The target is the preprotein translocase subunit SecB from Verrucomicrobiota, possibly one domain of it; SecB proteins are chaperones that help keep proteins unfolded for export. The binder is a minibinder of 85 residues.

Target sequence: MTPSPLQLERHFFSKVQIDAGPANKPGVANALLCEMEIGQAVEEPKRFQVVLRLKLQSPPDNTASYTGEIHAVGLFKVVNGWPEERIGDLVEANGAAFLYGCIREMVLNVTSRGPWPAVTLGAVTFVQPKTKPANSASAALLPQEAGKS

Starting binder sequence: MRKLIAYLLDLDTGEPSEQTVYLDEDGKNIHVEFDGKTESLPLTPENRIIQQAMKEFLEGKNFRKVIQFTTEDGKAYRAWIWEER

Predicted complex (target, then binder):
Amino acid sequence: MTPSPLQLERHFFSKVQIDAGPANKPGVANALLCEMEIGQAVEEPKRFQVVLRLKLQSPPDNTASYTGEIHAVGLFKVVNGWPEERIGDLVEANGAAFLYGCIREMVLNVTSRGPWPAVTLGAVTFVQPKTKPANSASAALLPQEAGKS
Amino acid sequence: MRKLIAYLLDLDTGEPSEQTVYLDEDGKNIHVEFDGKTESLPLTPENRIIQQAMKEFLEGKNFRKVIQFTTEDGKAYRAWIWEER
Repeated sequence: MTPSPLQLERHFFSKVQIDAGPANKPGVANALLCEMEIGQAVEEPKRFQVVLRLKLQSPPDNTASYTGEIHAVGLFKVVNGWPEERIGDLVEANGAAFLYGCIREMVLNVTSRGPWPAVTLGAVTFVQPKTKPANSASAALLPQEAGKS
Repeated sequence: MRKLIAYLLDLDTGEPSEQTVYLDEDGKNIHVEFDGKTESLPLTPENRIIQQAMKEFLEGKNFRKVIQFTTEDGKAYRAWIWEER
């Protein structure tokens, strides 16, 4: 068995909020919004904090059976000898996947005690694509002034 | 001032973008370095989301920050923000 290059030292939830809606809505899927922060310890450069914040919202034109907001925090250590240029990808992908699994179980656990059928969150990926960016469409989100006078 | 990298992914098309960005001294405006030029961005709702994420990154001891948002026209994006040394 090969040890993981990313070792968990501690994890916890800093927020768990789940609300049952007024009625069961079995065909209505939640909108999921995710945010993640990765911090590096100043005096321990192999130690990282990952914060994963998940919001379960109703879709724009309907009411979901459950809504909520869950924050999970993980403290991780990268093993010695891992390539430094690959640390960011390792911590982001594996740290986020671990914490999302924790959130999935928390949501399932709490909603199993609720008035409507329990919710099991689906799989997601946090892997950043490796495709090299073009000088084009994403500049429109941060307006490039192209085509304007 | 501290320059950051903003990597944005259009979640519908998969098209990425990467730009060097920074906040001005009062933190209100985003400046973008593109093709050797610097431009100041207006405070649209989308730009305010990125501005807030940059501000949160700079205020914390962050290695990387990732956010997801939807523009007014319904397009979904994911943004990665980090500082390159």

The site on the target combined three surfaces. One was a strand running from L32 to Q40, with the acidic residues E35 and E37 along it and F48 and R53 on neighboring strands. Beside it lay a helix presenting E84, I87, G88, D89 and E92. The third was a long stretch of loop from T125 to A146, rich in proline, alanine and leucine. The starting binder had no reliably modelled placement on this site. Nothing here was measured: the structures and the changes in binding are both a computational model's output. Each trial below was compared with the reference, meaning the best design so far.

Trial 1 made the substitution W80R on strand 6 of the binder. The W80R variant was predicted to leave this binder far better able to bind the target, and it became the reference. With W80 there was no dependable pose, so no earlier contacts could be compared. R80 was modelled against the target's E92, forming a salt bridge with it. The likely benefit was a positive charge placed beside an acidic residue, where tryptophan offered none.

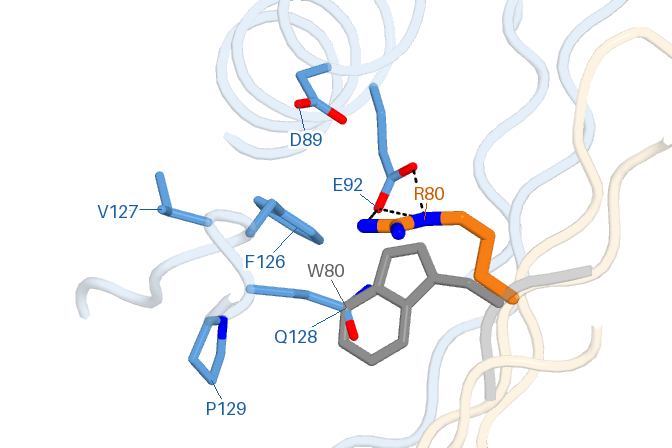
Close-up of W80R, with the old side chain gray, the new one orange and target residues including E92, D89 and Q128 blue. Dashes in these pictures mark polar contacts in a single prediction; only those that persist from model to model count as bonds in the text.

Trial 2 combined S17G on strand 2 with V66K on strand 5. With both introduced, the complex with the target was predicted to be weaker, and the reference stood. S17 had made only slight contact with the target's T131, and G17 made none that lasted. K66 kept V66's backbone-to-backbone hydrogen bond with M36 and its contacts with M36 and E92, and added a salt bridge with E92. Elsewhere F34 gained contact with S136, and N62 with E37. These gains did not explain the weaker prediction, and the pair could not be separated.

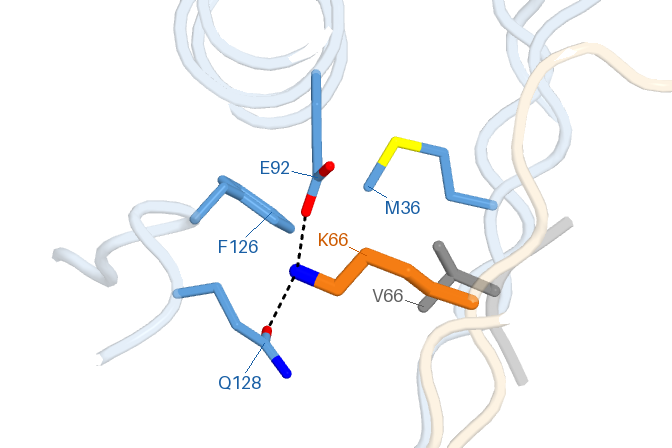
Close-up of V66K, with the target's M36, E92, F126 and Q128.

Trial 3 made the substitution K65F on strand 5. The K65F mutant was expected to bind the target far less avidly than the reference, so K65 was kept. In the reference, K65 lay against the target's E37 and formed a salt bridge with it, despite sitting near the like-charged R53. The variant had no trustworthy pose, so its new contacts could not be read. The probable cause was the loss of a positive charge from an acidic part of the target, since phenylalanine is uncharged.

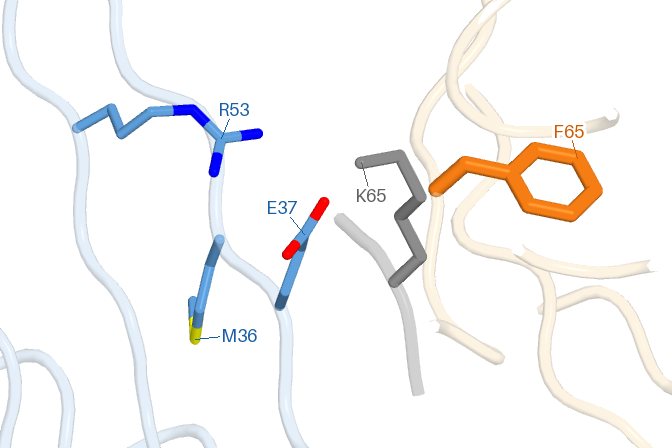
Close-up of K65F, the variant laid onto the earlier design's pose, with the target's M36, E37 and R53.

Trial 4 made the substitution E46A on helix 1. The E46A variant was predicted to leave this binder about as able to bind the target, and it was not carried forward. E46 had no lasting contact with the target. In the variant, the backbone of A46 formed a hydrogen bond to E145, and Y77 gained contact with P143. As E46 had been doing little at the interface, removing its side chain probably cost little.

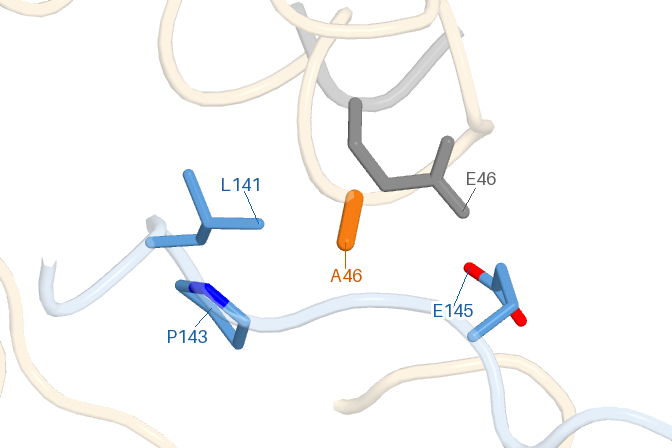
Close-up of E46A, with the target's L141, P143 and E145.

Trial 5 combined Y7S on strand 1 with L41F in a loop. With both introduced, the complex was predicted to be much the same, and neither was carried forward. Y7 had touched Q128, P129 and T131, and its side chain had hydrogen-bonded to the backbone of P129; the smaller S7 kept only a faint contact with Q128. L41 had lightly met Q144, whereas F41 rested against L142. R80 also gained contact and a hydrogen bond with Q128, and N62 reached E37. The gains may have offset the losses, but the trial could not show which substitution did what.

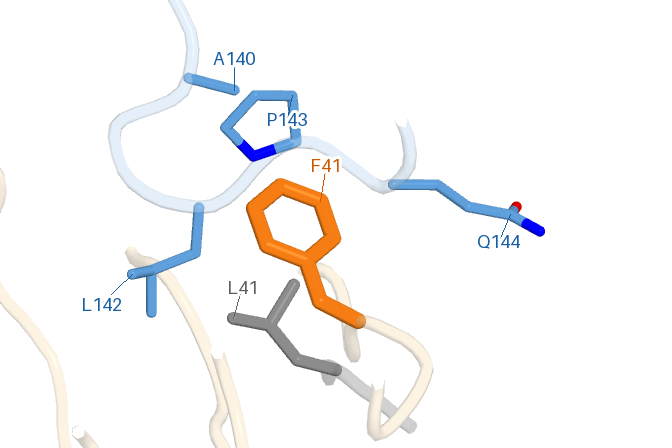
Close-up of L41F, with the target's A140, L142, P143 and Q144.

Trial 6 made the substitution R80P on strand 6. The R80P mutant was expected to bind the target far less avidly than the reference, which therefore kept R80. R80 had contacted E92 and formed a salt bridge with it. P80 gave no dependable pose, so there were no new contacts to weigh. Proline has no charge with which to answer E92, which probably accounts for much of the loss.

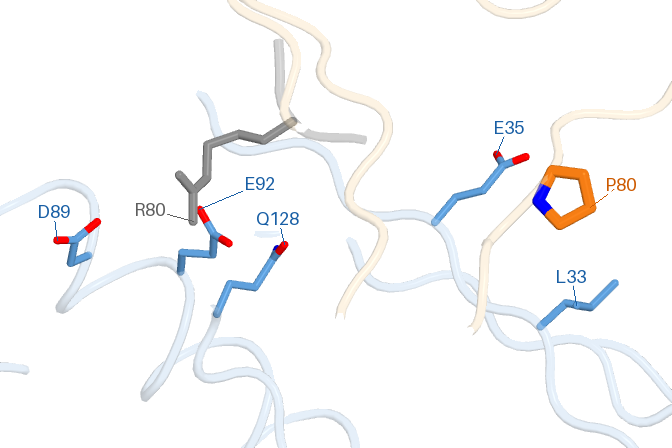
Close-up of R80P, the variant laid onto the earlier design's pose, with target residues including E35, D89, E92 and Q128.

Trial 7 made the substitution F34V on strand 3. The F34V variant was predicted to leave this binder better able to bind the target, and it joined W80R in the reference. F34 had lain against A137. The smaller V34 made only light contact with A137, S138 and A139. The side chain remained nonpolar, but these contacts alone did not explain why the prediction improved.

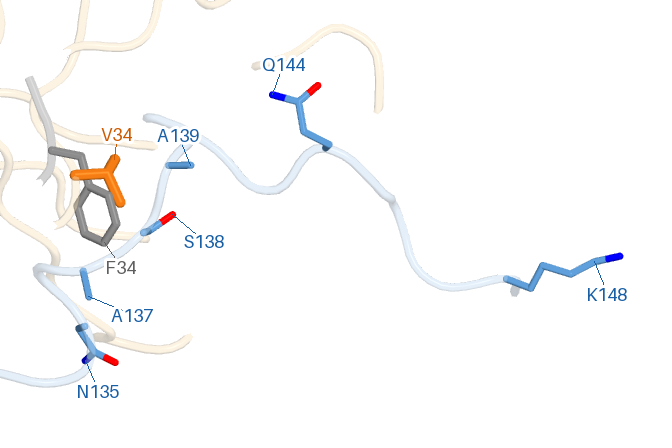
Close-up of F34V, with target residues including A137, S138, A139 and Q144.

Trial 8 made the substitution Q19W on strand 2. With Q19W introduced, the complex with the target was predicted to be weaker, and Q19 was retained. The side chain of Q19 had hydrogen-bonded to the backbone of A140 and touched L141. W19 lay against A139 instead, and E18 lost its contact with T131. The likely cost was the polar link to A140, which the larger aromatic side chain did not replace.

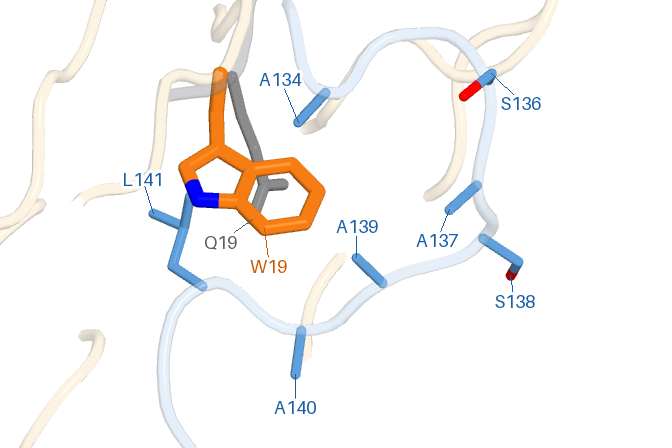
Close-up of Q19W, with target residues including A137, A139, A140 and L141.

Trial 9 made the substitution S17V on strand 2. The S17V mutant was expected to bind the target about as well as the reference, and S17 was kept. In this reference S17 made only a glancing contact with T131, and V17 made no lasting one. Elsewhere I50 gained contact with L142 and N62 with E37, while the side chain of R78 formed a hydrogen bond to the backbone of T125. With so little contact at position 17 to begin with, there was probably little to lose.

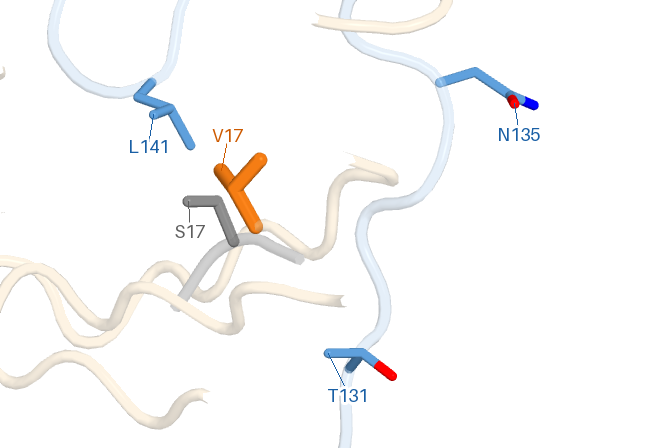
Close-up of S17V, with the target's T131, N135 and L141.

Trial 10 tried E46A on helix 1 again, now in the reference carrying F34V. The E46A variant was predicted to leave this binder about as able to bind the target, so E46 stayed. This time E46 did have a contact, with L142, while A46 only grazed E145. L41 and I50 both lost contact with L141. The contacts did not explain why these losses left the prediction level.

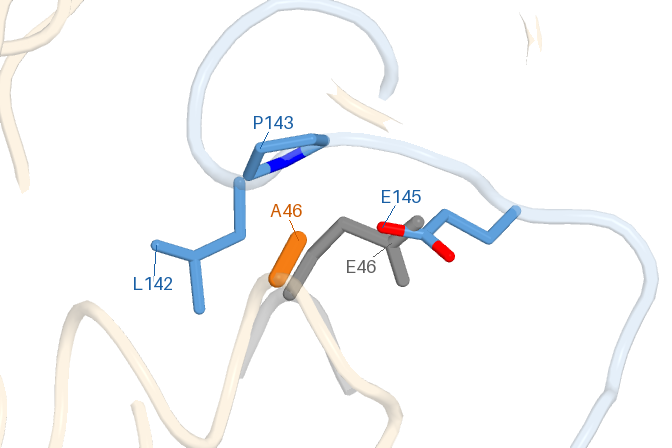
Close-up of E46A in the newer reference, with the target's L142, P143 and E145.

Trial 11 combined L9E on strand 1 with F63Y on strand 5. With both introduced, the complex was predicted to be tighter, and both joined the reference alongside W80R and F34V. E9 kept L9's contact with P129. Y63 kept the backbone-to-backbone hydrogen bond with I38 and the contacts with I38, G39, Q40 and F48, exchanging G88 for I87. L8 and E15 newly reached P143, and P16 reached P133, but P16 lost T131 and Y7 lost Q128 and T131. No variant isolated either substitution, so the improvement belongs to the pair.

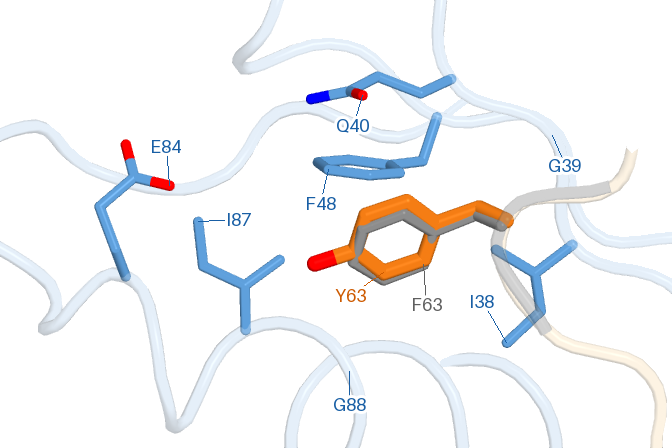
Close-up of F63Y, with target residues including I38, Q40, F48, I87 and G88.

Trial 12 combined I50V with E56K, both on helix 1. The double mutant was expected to bind the target far less avidly than the reference, and neither substitution was kept. I50 had touched L141; V50, one carbon shorter, had no lasting contact. E56 had sat near the like-charged E35, and K56 only skimmed it, so reversing the charge brought no salt bridge. The side chain of R64 gained a hydrogen bond to the backbone of G88, but L8 and E15 lost P143, and P16 lost P129. The loss could not be divided between the two.

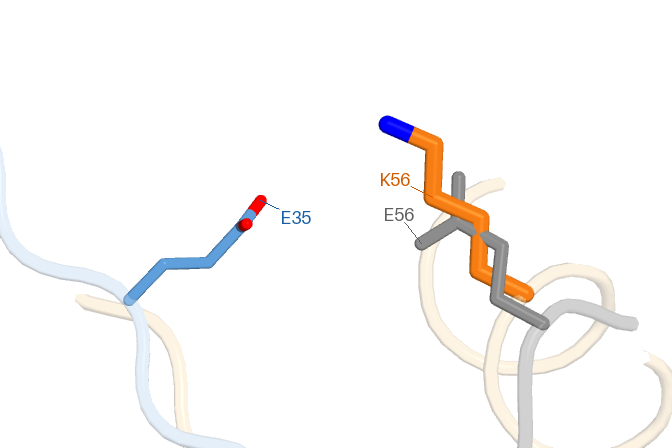
Close-up of E56K, with the target's E35.

Trial 13 combined S17V on strand 2 with E46A on helix 1. The double variant was predicted to leave this binder less able to bind the target, and the reference was unchanged. In this reference the side chain of S17 hydrogen-bonded to the backbone of L141 and lay against P143; V17 had only a faint contact with L141. E46 had contacted L142, which A46 scarcely met. L8 and E15 lost P143, and Q19 lost its hydrogen bond to the backbone of A140. The lost polar links offer a plausible reason, though the pair did not show which change mattered.

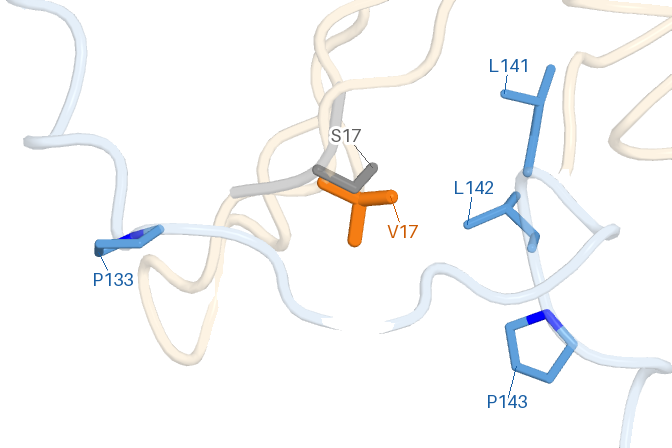
Close-up of S17V from the pair with E46A, with the target's P133, L141, L142 and P143.

Trial 14 made S17V alone in the same reference. With S17V introduced, the complex with the target was predicted to be weaker, so S17 remained. V17 kept the contact with P143 but lost the side-chain hydrogen bond to the backbone of L141, which valine's nonpolar side chain cannot make. That is the likeliest reason, and it fits the level result of trial 9, where S17 had no such bond to lose. L8 and E15 also lost P143, and V34 lost A137.

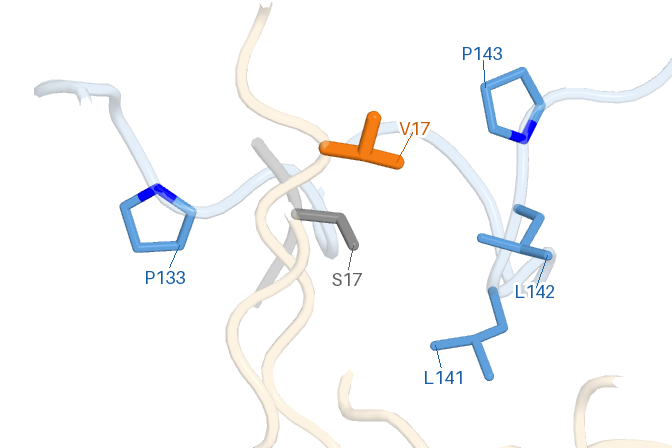
Close-up of S17V made alone, with the target's P133, L141, L142 and P143.

Trial 15 combined S17V on strand 2 with L41Y in the loop. The double mutant was expected to bind the target less avidly than the reference, and was set aside. The binder's pose shifted, which made contact-by-contact comparison less secure. V17 had only a slight contact with L141, and Y41 exchanged L41's contacts with A139 and L141 for one with P143. P16 gained K132, while Y7 lost P129 and L8 and E15 lost P143. S17V alone had already been predicted to weaken binding, so the share due to L41Y remained unknown.

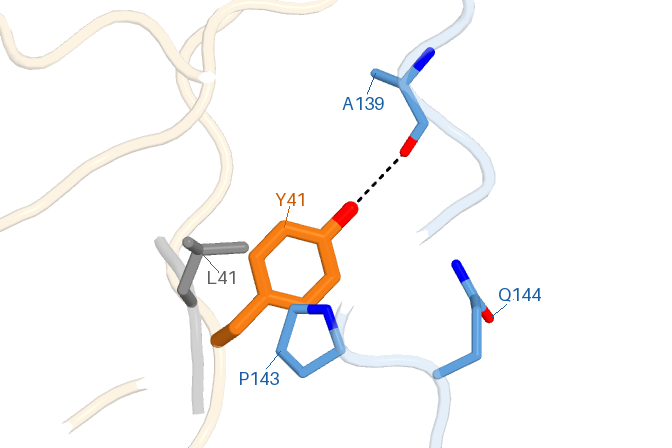
Close-up of L41Y, the old binder laid onto the new pose, with the target's A139, P143 and Q144.

Trial 16 combined E15N on strand 2 with L41F in the loop. The double variant was predicted to leave this binder less able to bind the target, and the reference held. E15 had touched P143, and the shorter N15 had no lasting contact. F41 moved from A139 and L141 to P143. Although S17 was unchanged, it lost its hydrogen bond to the backbone of L141 and its contact with P143, and L8 lost P143 as well. R64's side chain gained a hydrogen bond to the backbone of G88. The losses probably outweighed that gain, but the two substitutions were not separated.

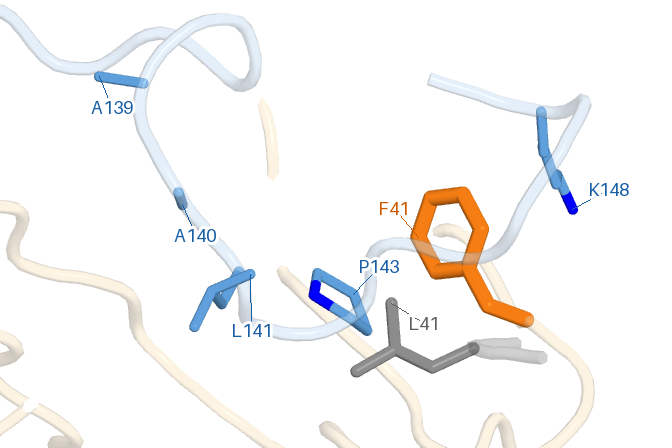
Close-up of L41F from the pair with E15N, with target residues including A139, L141 and P143.

Trial 17 tried K65F on strand 5 again, in the newer reference. With K65F introduced, the complex was predicted to be far weaker, and K65 was kept. K65 now formed salt bridges with both E35 and E37, still near R53. F65 again gave no reliable pose. As before, the likely loss was the positive charge facing those two acidic residues.

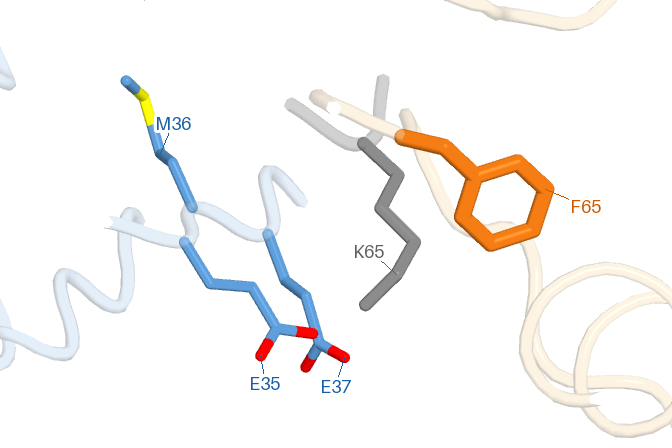
Close-up of K65F in the newer reference, the variant laid onto the earlier design's pose, with the target's E35, M36 and E37.

Trial 18 combined G60K at helix 1 with K65F on strand 5. The double mutant was expected to bind the target far less avidly than the reference, so neither substitution was adopted. G60 had made no lasting contact, whereas K60 formed a salt bridge with E37, near the like-charged R53. F65 lay against E37 but gave up K65's salt bridges with E35 and E37. V21 gained L141, while L8 and E15 lost P143 and S17 lost its hydrogen bond to the backbone of L141. A lysine at 60 evidently did not make up for these losses in the prediction.

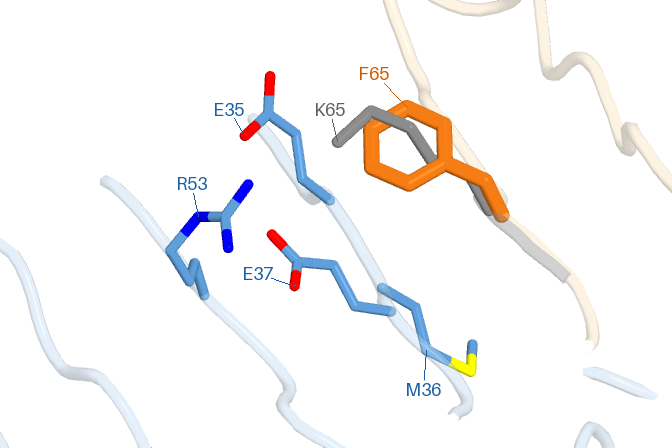
Close-up of K65F from the pair with G60K, with the target's E35, M36, E37 and R53.

The best design overall was the reference set in trial 11, carrying W80R, F34V, L9E and F63Y. It was predicted to bind far better than the starting binder, with a confidently modelled interface.

Final binder sequence: MRKLIAYLEDLDTGEPSEQTVYLDEDGKNIHVEVDGKTESLPLTPENRIIQQAMKEFLEGKNYRKVIQFTTEDGKAYRARIWEER

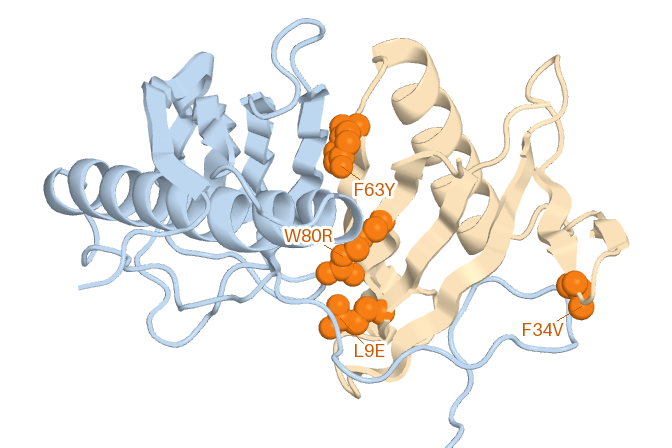
The whole final complex, with the target pale blue, the binder pale orange and the side chains that differ from the start shown as orange spheres.

For the next binder against this target, the predictions favor positive charge opposite the acidic strand and helix. Position 80 wants arginine facing E92: tryptophan and proline there were both predicted to be far worse. Position 65 wants lysine facing E35 and E37, since phenylalanine was predicted to be far worse each time, even with a lysine added at 60. Extra charge is not automatically useful, however: V66K gained a salt bridge in a pair that was predicted to be weaker. R64, modelled in salt bridges with D89 and E92, was never varied, so its importance is only suggested.

Along the loop, the predictions favor small polar side chains that hydrogen-bond to the target's backbone. Glutamine at 19 suits A140 better than tryptophan did. Serine at 17 is worth keeping where it reaches L141, but mattered little when it did not. The contacts of L8 and E15 with P143 also deserve protection, because they were missing from every weaker variant with a readable pose after trial 11. That is an association, not proof of cause.

Valine at 34 was favored over phenylalanine, though the contacts do not say why. Tyrosine at 63 and glutamate at 9 were favored only as a pair. Isoleucine at 50 touches L141 and is prudent to keep, but its replacement was tested only together with E56K. The aromatic replacements at 41 never improved a prediction, though each came with another change, so leucine is the cautious choice there. Position 46 appears tolerant, as alanine alone made little difference in two references. What to avoid most is giving up the positive charges at 65 and 80, or trading the polar contacts at 17 and 19 for nonpolar or aromatic bulk.